# Refining a minibinder against a bacterial DinB-like protein

The surface that the binder covered on this bacterial DinB-like domain-containing protein ran along a helix and spread onto neighbouring loops. It offered hydrophobic side chains, a cluster of histidines, and several polar groups available for hydrogen bonding.

Target sequence: MKDSIEALAFGHKSLGMMVNRFCEDLKPEEYLHRPCPGSNCAAWILGHLTVTDCSAIKTLGGTPPALPEGFEARFSREGDAPAASDFGDVTKLLPLFGEVHGVLIATLLKTPPELLSKPLEKPRPIFSTIGEMASFISHHAAMHVGQITIIRRSLGRPPLI

Starting minibinder, 75 residues: HDFTEEVERLEERFRQLDNFAALVQLIFSLDFLLTFRDLSPENFERASRVHQRASDFFDALLAGESEEDVFARSR

All structures and binding outcomes described here were computed, and none was measured in an experiment.

The binder engaged mainly through its second and third helices. From helix 2, F20 lay against target I126 and F136, while L34 and T35 met target I150, T149 and R153. From helix 3, Q52 and S55 hydrogen-bonded to target Q147, D59 reached target H48, H140 and H144, and F58 and L62 covered target F136 and H140.

Each candidate was built on the template, meaning the best design up to that point, and compared with it. Replacements always refer to binder residues.

## 1. R37V

With the starting design as the baseline, R37V raised predicted affinity for the target. In the loop after helix 2, R37 had made a backbone hydrogen bond to target R153, which valine only grazed. Binder L34 also lost its bond to that arginine, while binder F36 gained packing against target P159. Removing a positive charge near a target arginine may have outweighed the lost bonds. This candidate became the template.

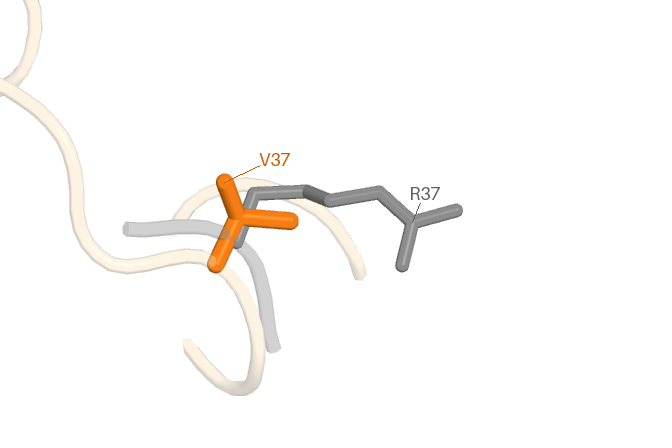
R37V is shown with the old side chain in gray and the new in orange; target residues, blue in these close-ups, were too distant to be drawn here. Here and below, any dashes link polar atoms that lie close in one sampled model; the text counts only contacts that most of the models share.

## 2. A21P

A21P left the binder's modelled hold on the target about as it was. Neither residue at this helix 2 position made steady contact with the target. Binder D56 and D59 came close to the like charge of target E78, without evident cost. The template kept alanine.

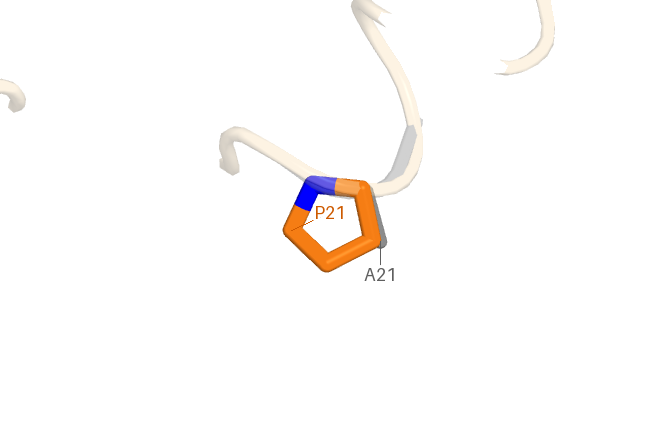
A21P is shown with no target residue near enough to draw.

## 3. E8R

The next change to the binder was E8R, and the predicted outcome for binding was essentially no change. This helix 1 position had no lasting target contact before or after, so the reversed charge probably had little to act on. It was not carried forward.

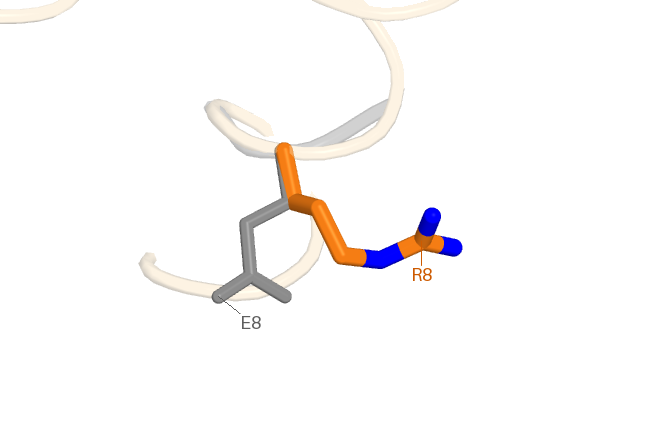
The E8R site is shown without any nearby target residue.

## 4. F57M

With F57M included, the binder was predicted to track the template closely. Although position 57 lay in helix 3 among interface residues, neither phenylalanine nor methionine steadily engaged the target. Neighbours along a helix point in different directions and can have very different roles. The template was unchanged.

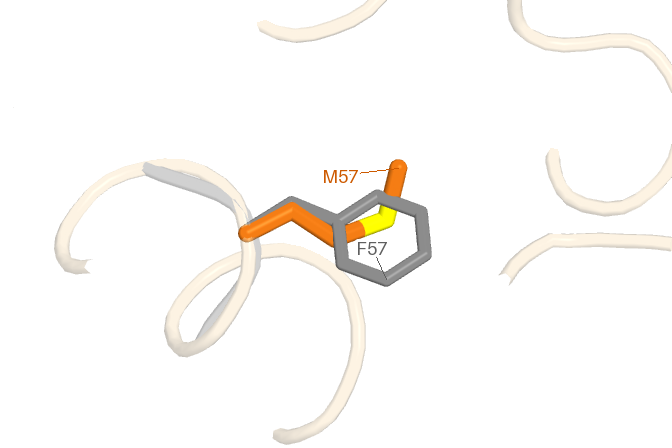
F57M is shown with no target residue within drawing range.

## 5. F20V

For F20V, the direction of predicted binding was downward. Phenylalanine in helix 2 had spanned target I126 and F136, whereas valine reached only I126. The shorter side chain probably left part of this hydrophobic patch uncovered, and F20 was retained.

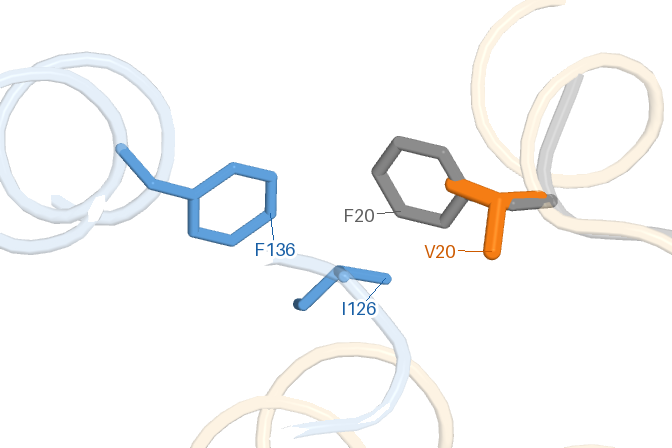
F20V is shown beside target I126 and F136.

## 6. D56E+L61K

Relative to the template, D56E+L61K sharply lowered predicted affinity. In helix 3, D56 had formed a salt bridge with target R77, which the longer glutamate scarcely met despite carrying the same charge. L61 had brushed target R124, P125 and I126, and lysine brushed only P125. The lost salt bridge and the new charge beside a largely nonpolar stretch of loop were both plausible causes. Neither replacement was kept.

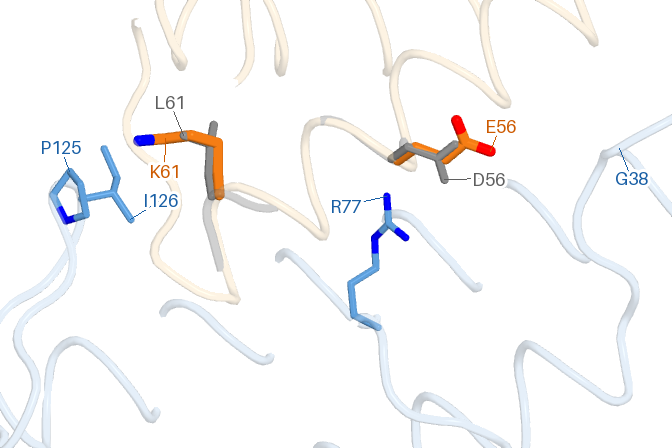
L61K and D56E are shown with target G38, R77, P125 and I126.

## 7. H51R+S74A

H51R+S74A left the predicted hold on the target tighter than the template's. In helix 3, H51 had rested against target Q147 and I150. Arginine kept the I150 contact, packed against target M143 and hydrogen-bonded to its backbone, as suits a long side chain with a hydrogen-donating tip.

Binder L34 and V37 recovered backbone bonds to target R153, and binder D59 gained packing on target H48, although binder F36 lost its packing on target P159. Position 74 in helix 4 made no steady contact, so arginine was the likelier contributor, but it was not tested alone. Both replacements entered the template.

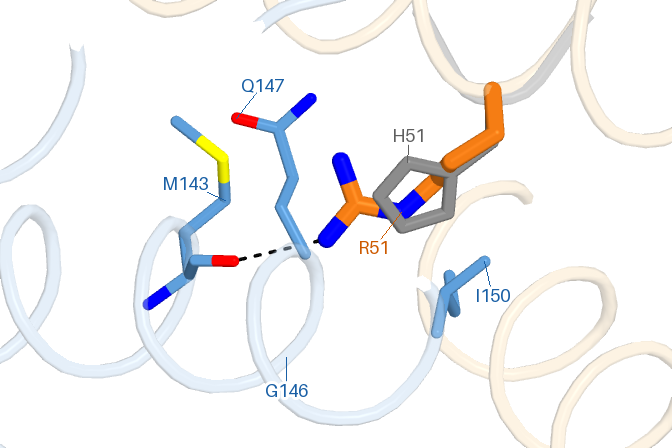
H51R is shown with target M143, G146, Q147 and I150.

## 8. L34Y+D59H

The binder next received L34Y+D59H, and the computed outcome for binding was a steep decline. Tyrosine in helix 2 preserved leucine's contacts with target I150 and R153. In helix 3, histidine lay against target H48 and E78 but lacked aspartate's hydrogen bonds to target H48, H140 and H144. Binder V37, S48 and Q52 also lost contacts, while binder F44 gained some. The broken histidine network seemed the most likely cause, though tyrosine could have contributed. The pair was discarded.

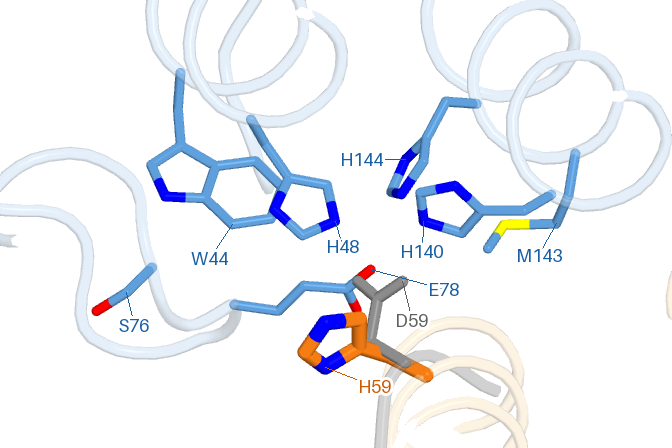
D59H is shown among target W44, H48, S76, E78, H140, M143 and H144.

## 9. E67F

Carrying E67F, the binder was expected to bind about as well as the template. Glutamate in helix 4 had only skimmed target P125, whereas phenylalanine packed against P125 and I126. Meanwhile, binder Q52 lost its packing on target N40. The added hydrophobic contact brought no net benefit, and E67 stayed.

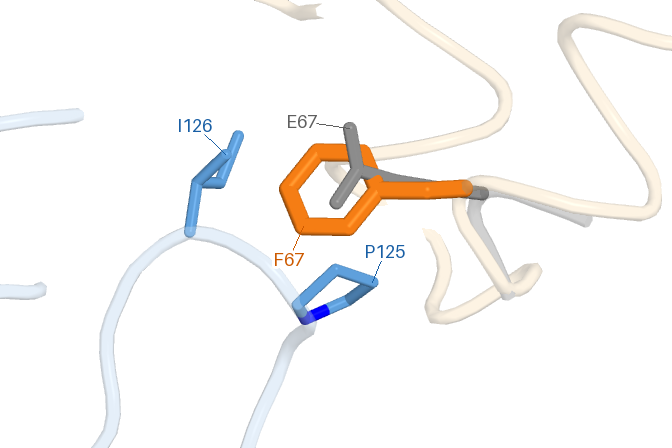
E67F is shown next to target P125 and I126.

## 10. F20P+R51D

For F20P+R51D, predicted binding moved strongly downward. Proline in helix 2 kept target I126 but lost F136, as valine had. Aspartate in helix 3 gave up arginine's bond and packing with target M143, making only glancing contact with target Q147 and I150. Binder Q52 also lost its hydrogen bond to target Q147. Both new side chains were probably too short for their sites, and the template stood.

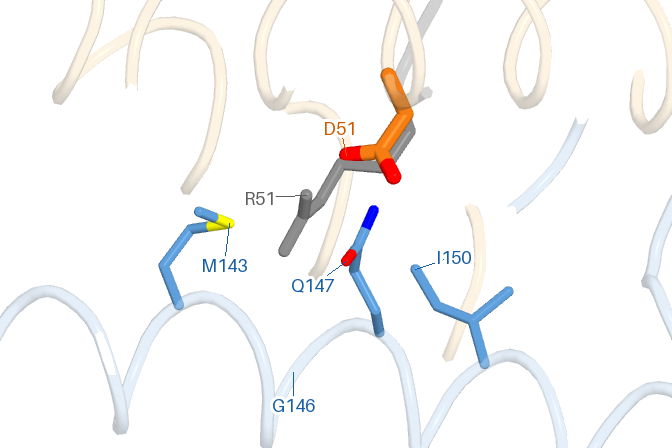
R51D is shown with target M143, G146, Q147 and I150.

## 11. S55H

Against the template, S55H greatly lowered predicted affinity. Serine in helix 3 had touched target M143 and hydrogen-bonded to Q147. Histidine packed against both and bonded to target H144, and binder V24 and F28 gained contact with target M143. However, binder D59 lost its bond and packing with target H48, and binder Q52 lost packing on target N40. The ring apparently made its own contacts by crowding more valuable ones, and it was not kept.

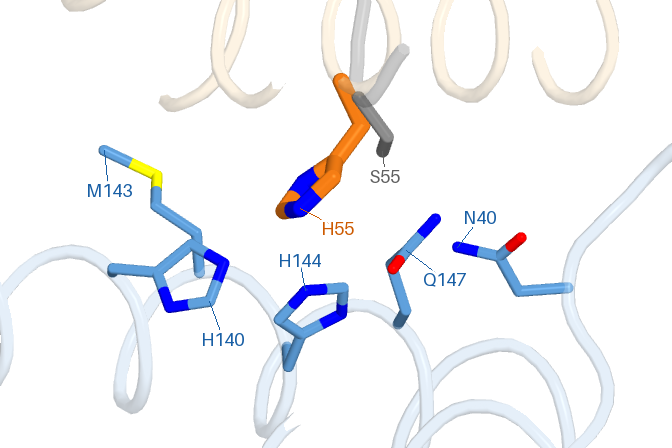
S55H is shown among target N40, H140, M143, H144 and Q147.

## 12. D31V+F36L

D31V+F36L left the modelled hold on the target far looser. In the template's helix 2, D31 had lightly touched target G146 and I150, and F36 had skimmed target R153. The candidate could not be placed reliably on the target, so its new contacts were unknown, and the faint old ones did not explain so large a loss. Both original residues stayed.

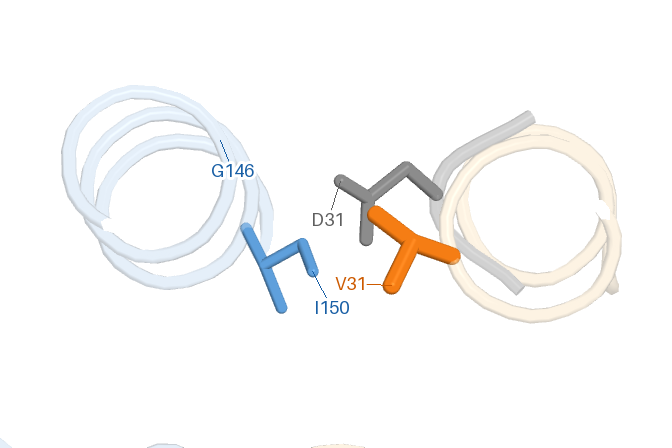
D31V is shown near target G146 and I150, with the candidate laid onto the template's pose.

## 13. Q25R+S55A

The binder was changed by Q25R+S55A, and the predicted outcome for binding was an improvement. Position 25 in helix 2 had no steady target contact with either side chain. Alanine in helix 3 still packed against target M143 but gave up the hydrogen bond to target Q147, and binder I27 lost its packing on that methionine.

The contacts alone did not explain the gain. Alanine favors helices and may have suited a site where histidine seemed too bulky, but an indirect effect of R25 could not be excluded. Both replacements joined the template.

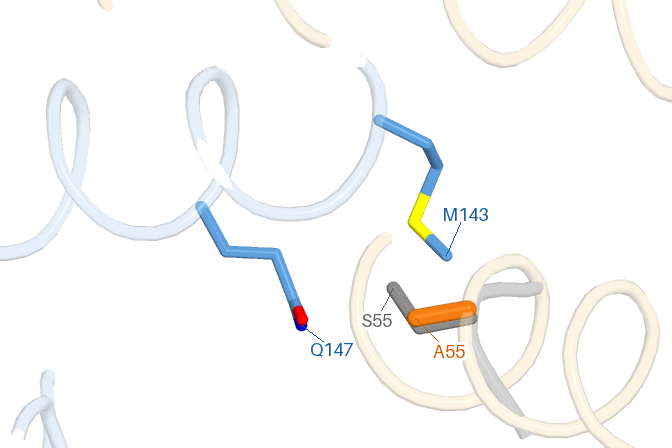
S55A is shown beside target M143 and Q147.

## 14. Q52H+D59Q

With Q52H+D59Q included, the binder was predicted to underperform the template by a wide margin. Q52 had packed against target S39 and N40 and hydrogen-bonded to N40 and Q147, while D59 had bonded to the target's histidine cluster. No trustworthy bound arrangement emerged for the candidate. Altering both polar sites on helix 3 probably removed too much at once, though their shares could not be separated. The template was retained.

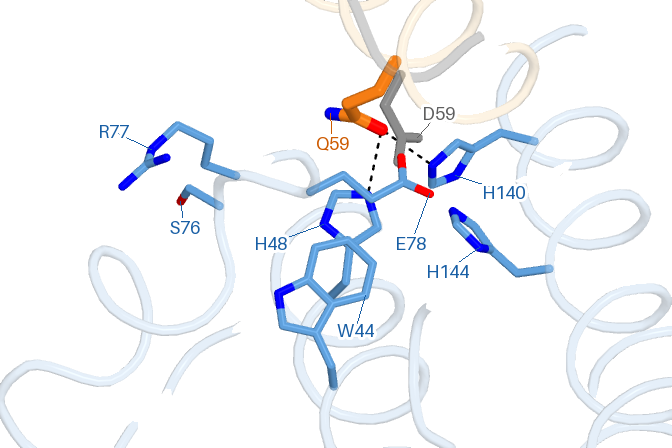
D59Q is shown with target W44, H48, S76, R77, E78, H140 and H144.

## 15. D59L+E67I

For D59L+E67I, the direction of computed binding was downward. Leucine in helix 3 packed against target H48, R77, M143 and H144, but could not supply aspartate's hydrogen bonds. Isoleucine in helix 4 settled onto target P125. At target R153, a salt bridge from binder D38 appeared while backbone bonds from binder L34 and V37 disappeared. The added packing apparently did not repay the lost hydrogen bonds, and the pair was dropped.

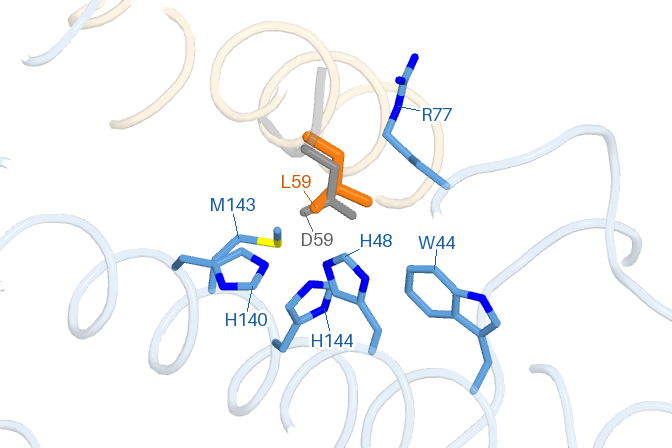
D59L is shown among target W44, H48, R77, H140, M143 and H144.

## 16. R49E+R51Y

With the template as the baseline, R49E+R51Y lowered predicted affinity severely. Both positions lay in helix 3. Glutamate still packed against target C36, as R49 had. Tyrosine lay across target G146, Q147 and I150 but lacked R51's packing and backbone bond with target M143. That loss echoed R51D, although removing the positive charges could also have mattered. Both arginines were retained.

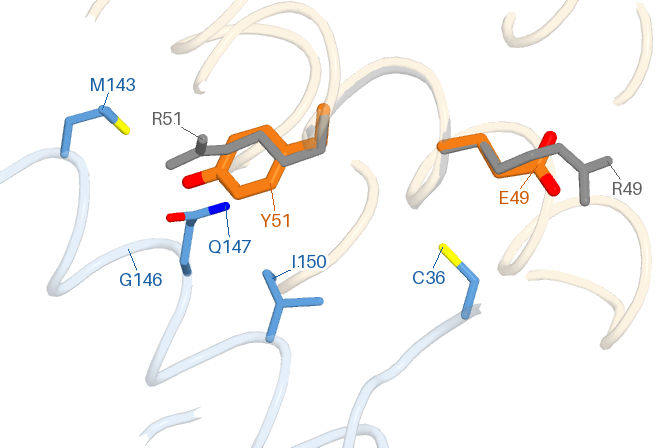
R51Y and R49E are shown with target C36, M143, G146, Q147 and I150.

## 17. E65A

E65A left the expected hold on the target much as it was. In the loop after helix 3, glutamate and alanine alike made only marginal contact with target P125, which suggested that this side chain contributed little. The template did not change.

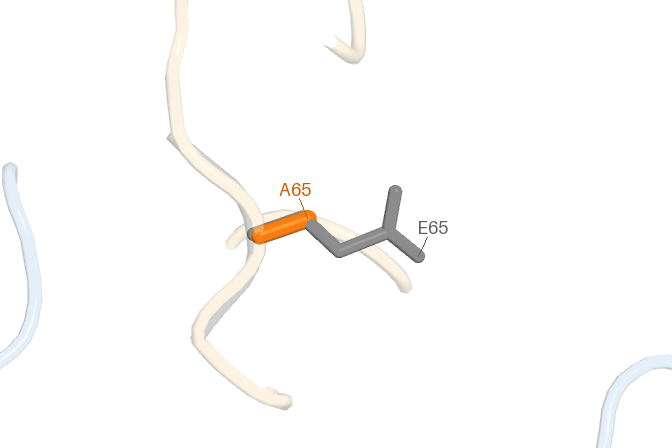
E65A is shown with no target residue close enough to include.

## 18. L34E+L61I

The next change was L34E+L61I, and the predicted outcome for binding was a decline. Glutamate in helix 2 kept the packing on target I150 and the backbone bond to target R153. Isoleucine in helix 3 packed against target I126, which leucine had only brushed. Binder I27 regained target M143, and binder D38 formed a salt bridge with target R153.

These contacts did not account for the decline. A charge against hydrophobic target I150, or a β-branched residue within a helix, may have carried a cost. Neither replacement was adopted.

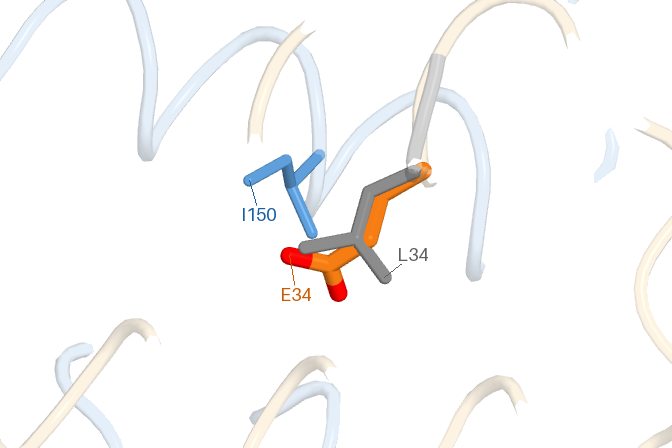
L34E is shown against target I150.

## 19. V37K+D59S

With V37K+D59S in place, the binder was predicted to bind far more weakly than the template. Lysine lost the loop's backbone bond to target R153 and put a positive charge back near it. Serine in helix 3 hardly reached target H48, H140, M143 and H144, leaving none of aspartate's hydrogen bonds. Binder S48 also lost its packing on target C36. Either replacement could have hurt, and both were discarded.

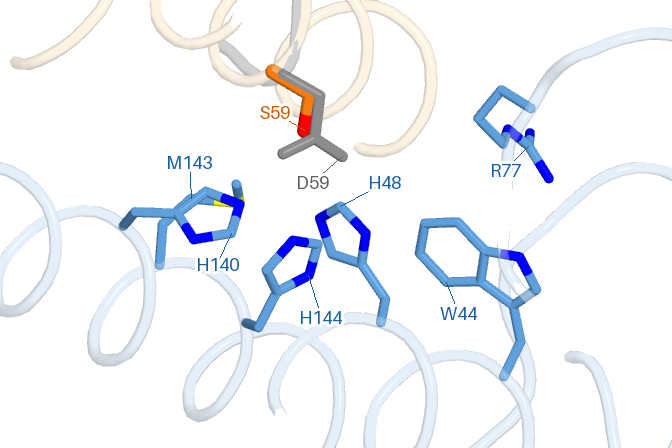
D59S is shown among target W44, H48, R77, H140, M143 and H144.

## The final design and what the target wants

The best design was candidate 13, which carried Q25R+R37V+H51R+S55A+S74A relative to the start. Its predicted binding was far better than the starting design's, and its interface was modelled with confidence.

Final sequence: HDFTEEVERLEERFRQLDNFAALVRLIFSLDFLLTFVDLSPENFERASRVRQRAADFFDALLAGESEEDVFARAR

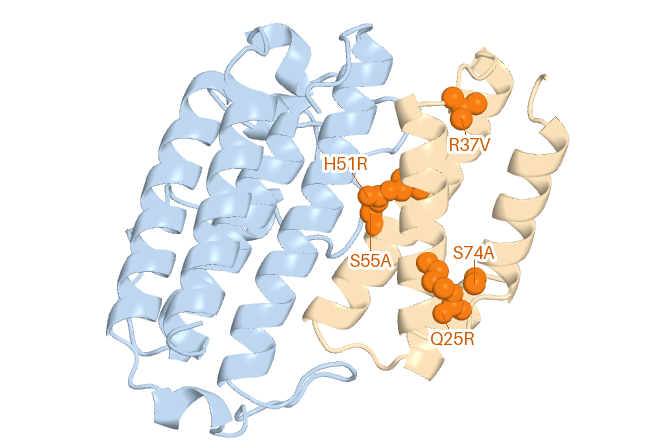
The final complex is shown with the target in pale blue, the binder in pale orange, and the side chains that differ from the start as orange spheres.

The predictions favored well-placed polar side chains on binder helix 3: aspartate at 59 for target H48, H140 and H144, arginine at 51 for the backbone of target M143, glutamine at 52 for target N40 and Q147, and aspartate at 56 near target R77. Every candidate that removed one of these fared worse, though each also carried a second replacement. Position 55 did best with a small side chain, alanine in the final design.

Around this polar centre, the predictions favored hydrophobic cover, with phenylalanine at binder position 20 spanning target I126 and F136 and, less certainly, leucine at 34 against target I150. Binder F58 and L62 covered target F136 and H140 but were never varied. Near target R153, neutral valine at binder position 37 was preferred to arginine.

The predictions argued against bulk at 55, a shorter side chain at 20, loss of the carboxylate at 59, and the pair D31V+F36L. Single replacements outside the interface or at its rim, at binder positions 8, 21, 57, 65 and 67, made little difference. Added packing was generally not favored when it came at the cost of hydrogen bonds to the target's histidines.